# Editing a minibinder against a gamma-butyrobetaine hydroxylase-like domain

The target was the gamma-butyrobetaine hydroxylase-like N-terminal domain-containing protein from Chloroflexota.

Target sequence, possibly a single domain: MNLKELPQKITLNKKEQHLEIAWQDGHLSQYPFSLLRAACPCATCRGGHENMRSEPDPLVFDMTLADSPATQVEQVEMAGQYAITIHFQDGHHYGIYTWHFLRLLCPCPSCRSRVQGE

Starting binder: MIEEVLAMLEDLIKIDPDIIEFLEKAVFLYENGGNVKLKYEISKNGKFILYLDKETNTVTIVFERKRDGEEEYDYYTIPIEDFIEIIKILRQ

Computed backbone of the complex, before any changes:
């Protein structure tokens, strides 16, 4: 495990509708709630168990989701020492967002370039 | 990291002195059992969670602070030996 994928601080901001992760390598990632819902890694959201992957689908960065209970985050919860689950207001909470997954999901220009070049 | 954890726990113990006995019980359970996951509630908007892991010999401490519209989670992983040393310092 490397410092780029180890969180130091996680902030859920419901008023501005984003999740923020400060990583131990000093990088700061900010995830709009709509991006987190679009990228949800659970089997249902990926279209079946055969479509589940440890990395986000790059097409999520092109998606536009309407503001709804499905894109509003109620809380986050630790899933062991390596992930979080995200509880959306529509009751959806089945995705396990590992630190690896979240780091690759970072929407900043630098991280987007790294994912596309890999 | 150890200094940051010590400082946060020192501040919390001023509010709730029972925390030190709770930390000691967590180590006891770890030493005499397996993996440990425990939650401690400090106030209606604050808590911390301990994960003590036998496979890695580490403690992960998650400090949660809740405010209107914002939740913060400070996430620290340290060796179990450092955690035990912190407890000794807190007992002084």
């Amino acid at each position: 495990m490397n410092l780029k994928e180890l969180p130091q601080k996680i902030t859920l901001n419901k008023k501005e509708q984003h999740l923020e992760i400060a990583w131990q390598d000093g990088h700061l990632s900010q995830y709009p709630f709509s991006l987190l819902r679009a990228a949800c890694p659970c089997a249902t959201c990926r279209g079946g168990h055969e479509n589940m992957r440890s990395e986000p689908d790059p097409l999520v960065f092109d998606m536009t989701l309407a503001d709804s209970p499905a894109t509003q985050v109620e809380q986050v919860e630790m899933a062991g020492q390596y992930a979080i689950t995200i509880h959306f207001q529509d009751g959806h909470h089945y995705g396990i967002y590992t630190w690896h997954f979240l780091r690759l999901l970072c929407p900043c220009p630098s991280c987007r370039s790294r994912v596309q070049g890999e | 990291m150890i200094e940051e954890v010590l400082a946060m726990l020192e501040d919390l113990i001023k509010i709730d002195p029972d925390i030190i006995e709770f930390l000691e019980k967590a180590v006891f359970l770890y030493e005499n059992g397996g993996n440990v996951k425990l939650k401690y509630e400090i106030s209606k908007n604050g808590k911390f969670i301990l994960y003590l892991d036998k496979e890695t010999n580490t403690v992960t401490i998650v400090f949660e602070r809740k405010r209107d519209g914002e939740e913060e989670y400070d996430y620290y992983t340290i060796p179990i030996e450092d955690f035990i040393e912190i407890i000794k310092i807190l007992r002084q």

All structures and binding changes were predicted by computer, not measured in the lab.

## E71L

Binder E71, on strand 4, paired its backbone with target L12, packed against that residue and formed a salt bridge with target K14. When E71L was modeled, the complex was destabilized, and the starting design remained the parent, the best design so far. The mutant could not be placed reliably on the target, so a preference for polarity here was only an inference.

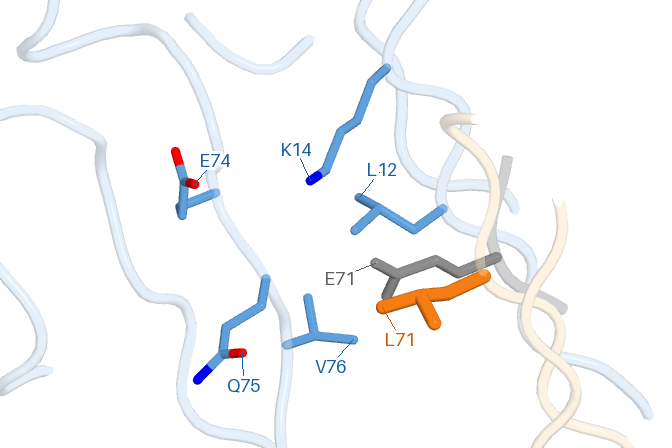
E71L beside target L12, K14, E74, Q75 and V76, with the old side chain gray, the new one orange and target residues blue. In every panel, a dashed line is a polar contact in that particular model; the discussion ignores those that don't recur across predictions.

## R65M

Binder R65, on strand 3, held its positive charge near that of target K9. The R65M mutant was predicted to bind about as well as the parent and was not kept. Its position on the target was uncertain, but the result suggested that the repulsion had cost little.

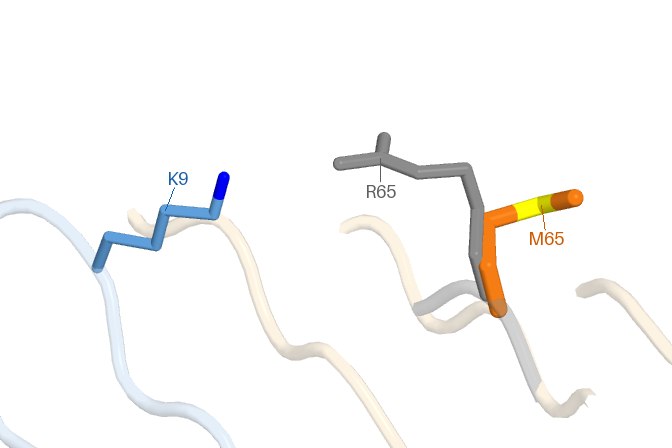
R65M beside target K9.

## E71D

This edit shortened the binder side chain that touched target L12 and K14. With E71D, predicted affinity stayed about level, and the parent stood. Aspartate kept the backbone bond and salt bridge but no longer packed against L12, apparently a tolerable loss.

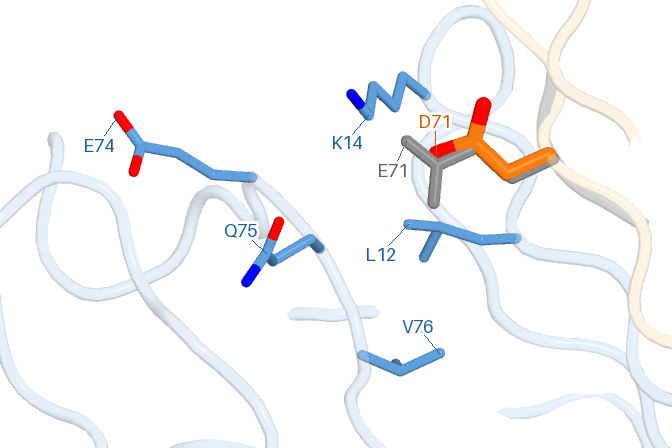
E71D with target L12, K14, E74, Q75 and V76.

## Y73L and Y75V

On strand 4, binder Y73 paired backbones with target I10 and lay against I10 and V76. Binder Y75 paired with target Q8, touched P7, M78 and W99, and hydrogen-bonded to the backbone of Q81. For predicted binding, Y73L with Y75V was beneficial, and this mutant became the parent.

Both backbone pairings survived, but of the side-chain contacts only packing on target I10 remained. Binder E71 exchanged its salt bridge for a hydrogen bond to the backbone of target V76. Smaller side chains may have let the strands settle together better, though neither edit could be credited alone.

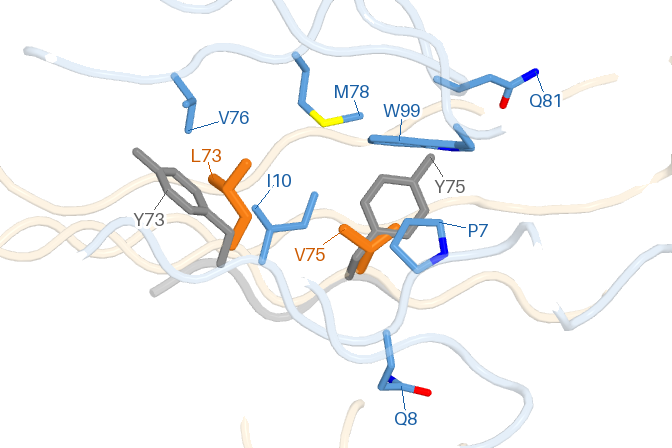
Y73L and Y75V among target P7, Q8, I10, V76, M78, Q81 and W99.

## D53E and V62L

Binder D53, on strand 2, hydrogen-bonded to target Q81, while binder V62, on strand 3, rested against target M78. All told, the mutant was predicted to bind far more weakly and was dropped. No dependable complex emerged. Both edits lengthened a side chain without changing its chemistry, so crowding was one possible cause.

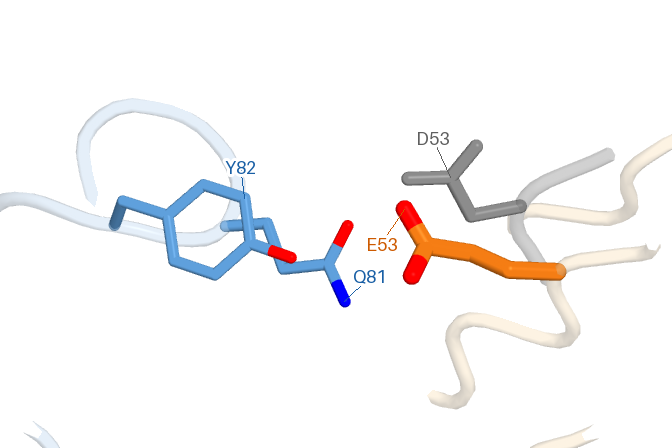
D53E near target Q81 and Y82.

## M1A and D53L

Binder M1, at the chain's start, touched target Q24, and binder D53 bonded to target Q81. M1A and D53L, when placed in the parent, shifted predicted binding unfavorably and were discarded. A1 had no lasting target contact, and L53 lay against Q81 without a hydrogen bond. Either loss could have mattered.

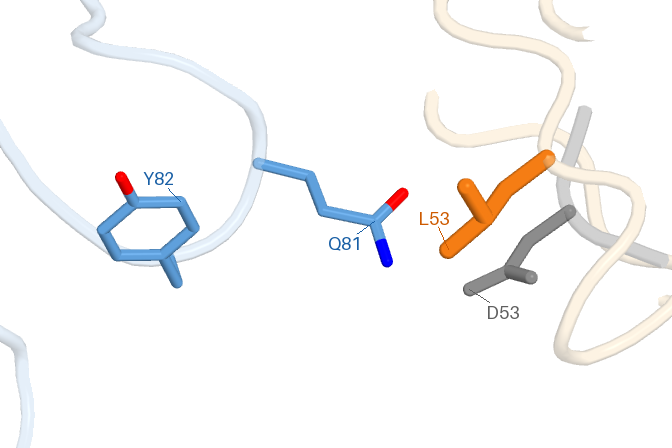
D53L near target Q81 and Y82.

## V62M and E72N

Binder V62 touched target M78, and binder E72, on strand 4, packed and formed a salt bridge with target K9. When V62M and E72N were modeled, the complex was greatly destabilized, so the parent stayed. The arrangement was too uncertain to read contacts from. Another large loss with a bigger residue at binder position 62 suggested limited room there, although that edit again had a partner.

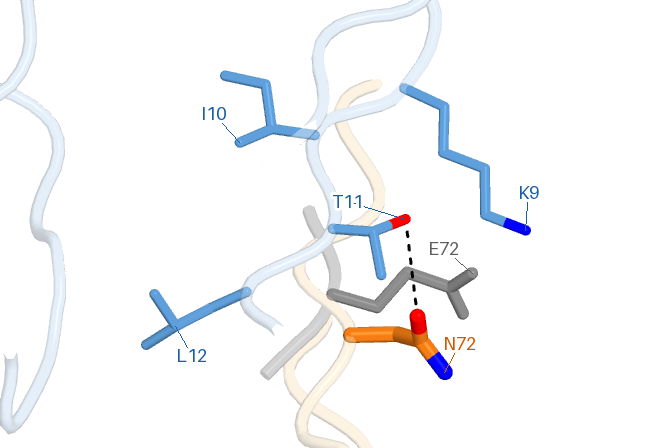
E72N beside target K9, I10, T11 and L12.

## K66E

Binder K66, on strand 3, hydrogen-bonded to target Q75. The K66E mutant bound worse in the prediction and was set aside. Glutamate lost that bond and only grazed target K14, suggesting that lysine's long reach and ability to donate a hydrogen bond were useful.

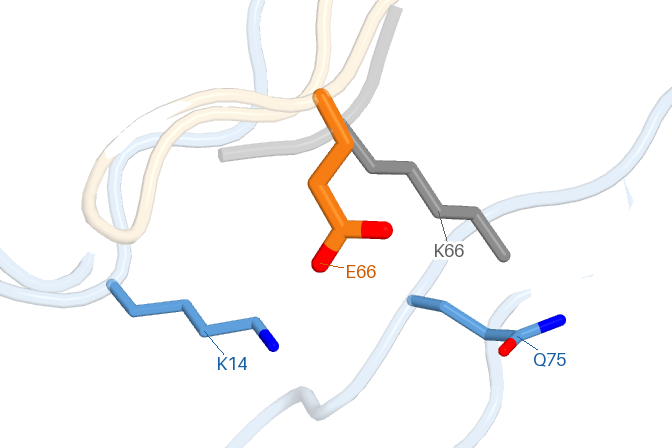
K66E with target K14 and Q75.

## Y51L

Binder Y51, on strand 2, covered target M78, G80 and Q81. With Y51L, computed affinity stayed roughly where it was, and tyrosine was retained.

Leucine still touched M78 and Q81 and added a backbone-mediated hydrogen bond with Q81. Binder T58 replaced D53 as a partner of Q81, while binder E71 lost its bond to target V76 and binder L73 its packing on target I10. Gains and losses may have canceled.

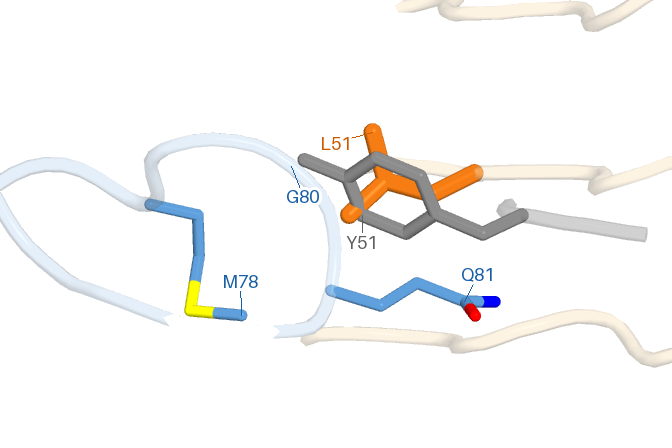
Y51L against target M78, G80 and Q81.

## D53S and T77F

Binder D53 bonded to target Q81, whereas binder T77, on strand 4, had no consistent target contact. For modeled binding, D53S with T77F was harmful, and neither was kept. Serine scarcely reached Q81, while phenylalanine met target P7, M78 and W99. The new hydrophobic contact either failed to repay the lost hydrogen bond or was perhaps itself unwelcome.

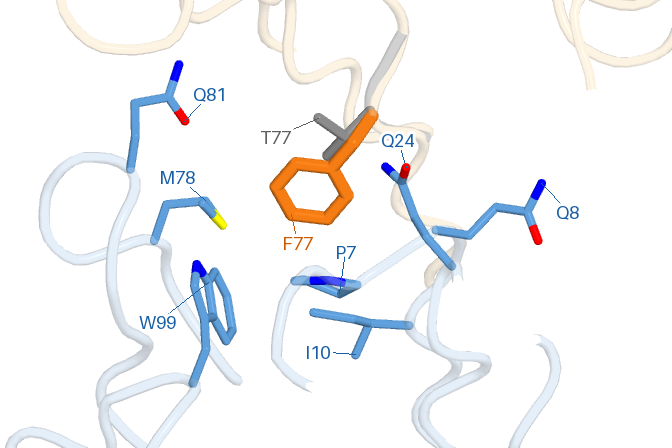
T77F near target P7, M78, Q81 and W99, with the old binder superimposed on the new pose.

## E72D and L73F

Binder E72 packed and paired charges with target K9, and binder L73 held target I10 through backbone and side chain. Overall, the mutant was expected to bind more weakly and was not adopted.

D72 still touched K9 but traded the salt bridge for a hydrogen bond to target T11. F73 additionally reached target V76, and binder D53 gained a bond to target Y82. These contacts did not clearly explain the decline.

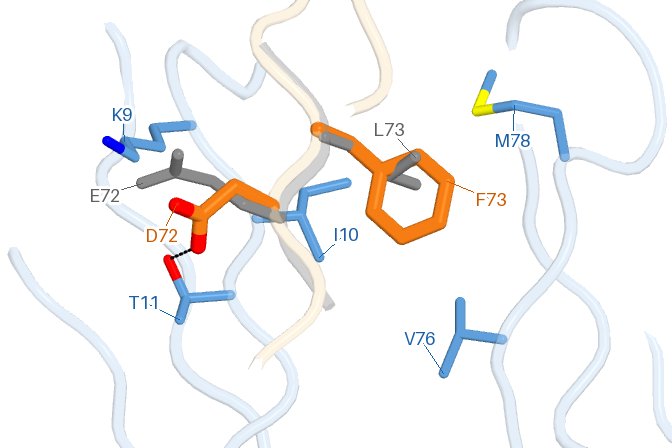
E72D and L73F with target K9, I10, T11, V76 and M78.

## E71Q

In the parent, binder E71 paired with and packed against target L12 and bonded to the backbone of target V76. Placed in that design, E71Q shifted predicted binding very favorably, making this mutant the new parent.

Glutamine kept those contacts and added packing against target Q75. With the salt bridge to target K14 already gone, the charge probably offered little. A neutral amide costs less to withdraw from water and can donate a hydrogen bond to a backbone carbonyl, which may explain the large gain.

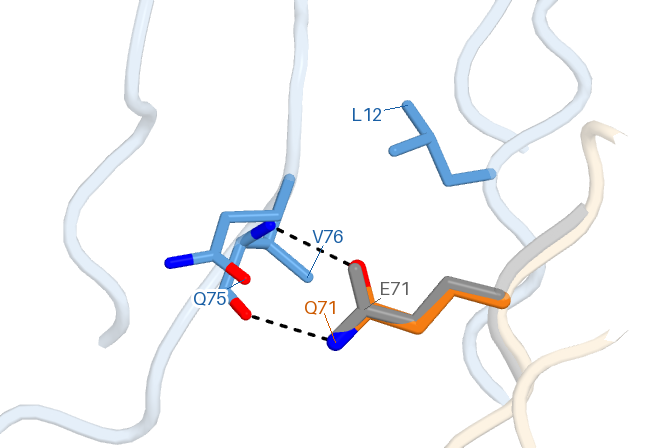
E71Q among target L12, Q75 and V76.

## E72V and V75S

Binder E72 now formed a salt bridge with target K9 and touched T11, while binder V75 paired backbones with target Q8. When E72V and V75S were modeled, the complex was destabilized, and the parent was retained.

V72 lay against K9 and T11, and S75 stayed paired with Q8. Binder L73 reached target M78, but binder R65 approached the like charge of K9. That repulsion, or serine's weaker tendency to form strands, might have contributed.

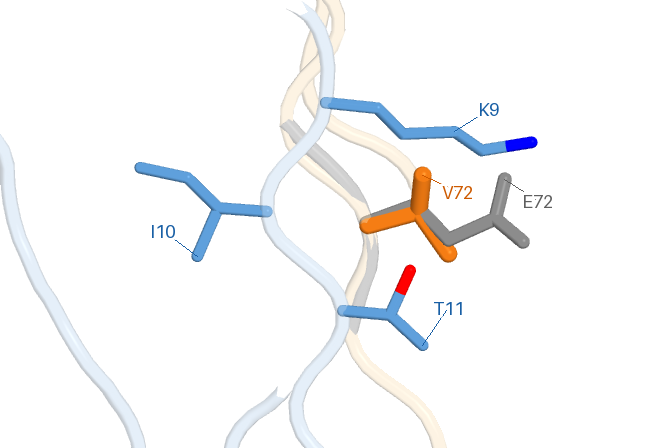
E72V beside target K9, I10 and T11.

## E70L and E72T

On strand 4, binder E70 and E72 both touched target T11, and E72 made the salt bridge to target K9. This mutant was predicted to bind better and became the parent.

L70 packed against target N13, and T72 against K9 and T11, so the salt bridge was dispensable here. Leucine's packing or the strand preference of branched threonine could have helped, but their effects were not separated.

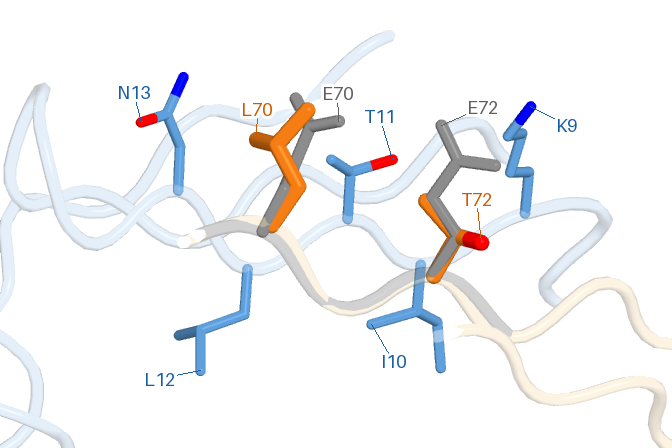
E70L and E72T along target K9, I10, T11, L12 and N13.

## L73F

Binder L73 still paired with and rested on target I10. With L73F, predicted affinity was about unchanged, and leucine stayed. The ring added contact with target V76 and M78, perhaps offset by binder Q71 losing its packing on target Q75. This pointed to E72D as the liability in the earlier pairing, although the parents differed.

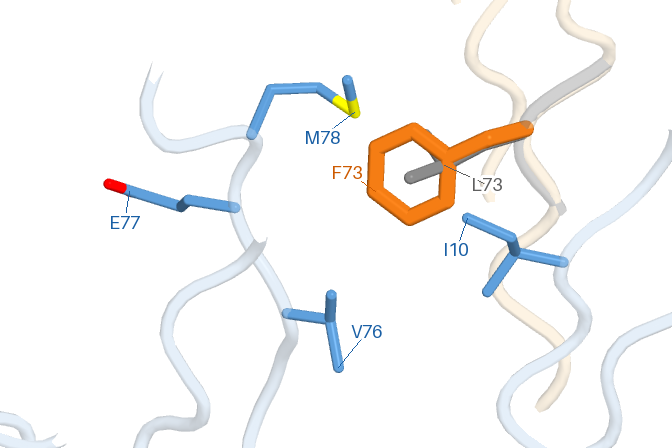
L73F with target I10, V76, E77 and M78.

## L52M and V59A

Neither binder L52, on strand 2, nor binder V59, on strand 3, regularly touched the target. For computed binding, these edits were harmful and were dropped. The new residues also stayed clear of the target, yet binder D53 lost its bond to target Q81 and binder L73 met target M78. Altered packing within the binder may have shifted its sheet.

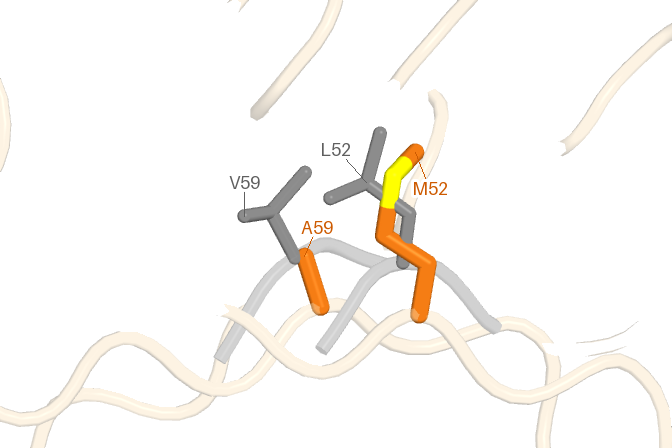
L52M and V59A, with no target residue close enough to draw.

## K66N and L73I

Binder K66 bonded to target Q75, and binder L73 paired with and packed against target I10. All told, the mutant was predicted to bind much more weakly and was rejected.

The shorter asparagine had no persistent target contact. Isoleucine kept the backbone pairing but packed against target M78 instead of I10. Binder I49 lost M78, and binder R65 neared target K9. Losing the Q75 bond echoed K66E, though either edit could have contributed.

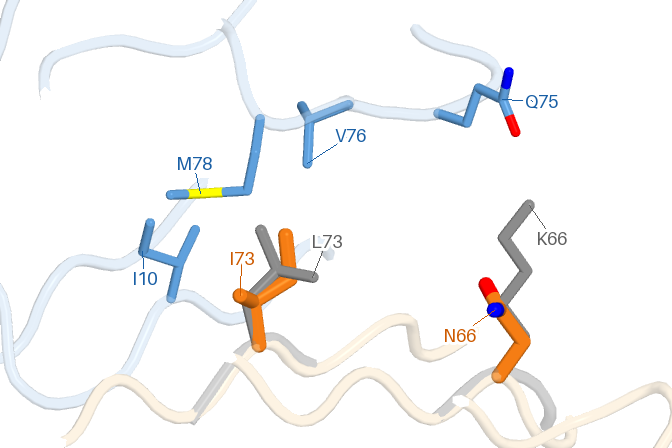
K66N and L73I with target I10, Q75, V76 and M78.

## The final design

The best design carried E70L, E71Q, E72T, Y73L and Y75V, all on strand 4. It was predicted to bind far better than the start, with a confidently modeled interface.

Final binder: MIEEVLAMLEDLIKIDPDIIEFLEKAVFLYENGGNVKLKYEISKNGKFILYLDKETNTVTIVFERKRDGLQTLDVYTIPIEDFIEIIKILRQ

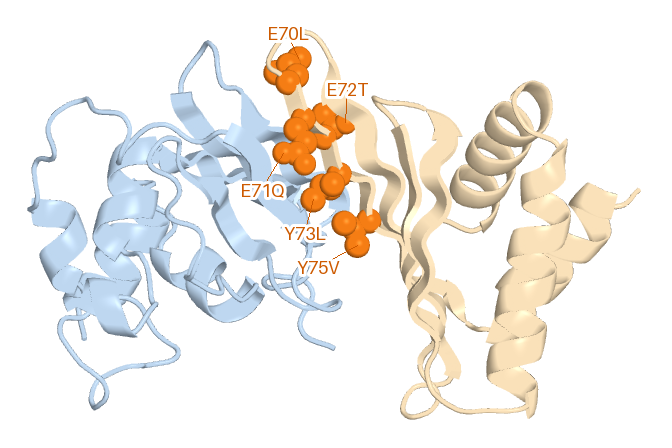
The final complex, with the target pale blue, the binder pale orange and side chains that differ from the start as orange spheres.

## What the predictions favored

The predictions favored backbone pairing of binder G69, Q71, L73 and V75 with target K14, L12, I10 and Q8, respectively. The clearest side-chain preference was neutral, polar glutamine at binder position 71. Leucine at 70 with threonine at 72 was favored as a pair, as were modest hydrophobic residues at 73 and 75, although 73 also tolerated phenylalanine.

On the neighboring strands, the favored design placed hydrophobic I49 and V62 against target M78, polar D53 and T60 at target Q81, and the long donor K66 at target Q75. Binder position 51 accepted tyrosine or leucine.

The predictions argued against leucine at binder position 71 and glutamate at 66. Less certainly, since the edits came in pairs, they discouraged enlarging V62, replacing D53, using aspartate at 72, isoleucine at 73 or serine at 75, and disturbing L52 and V59 away from the interface.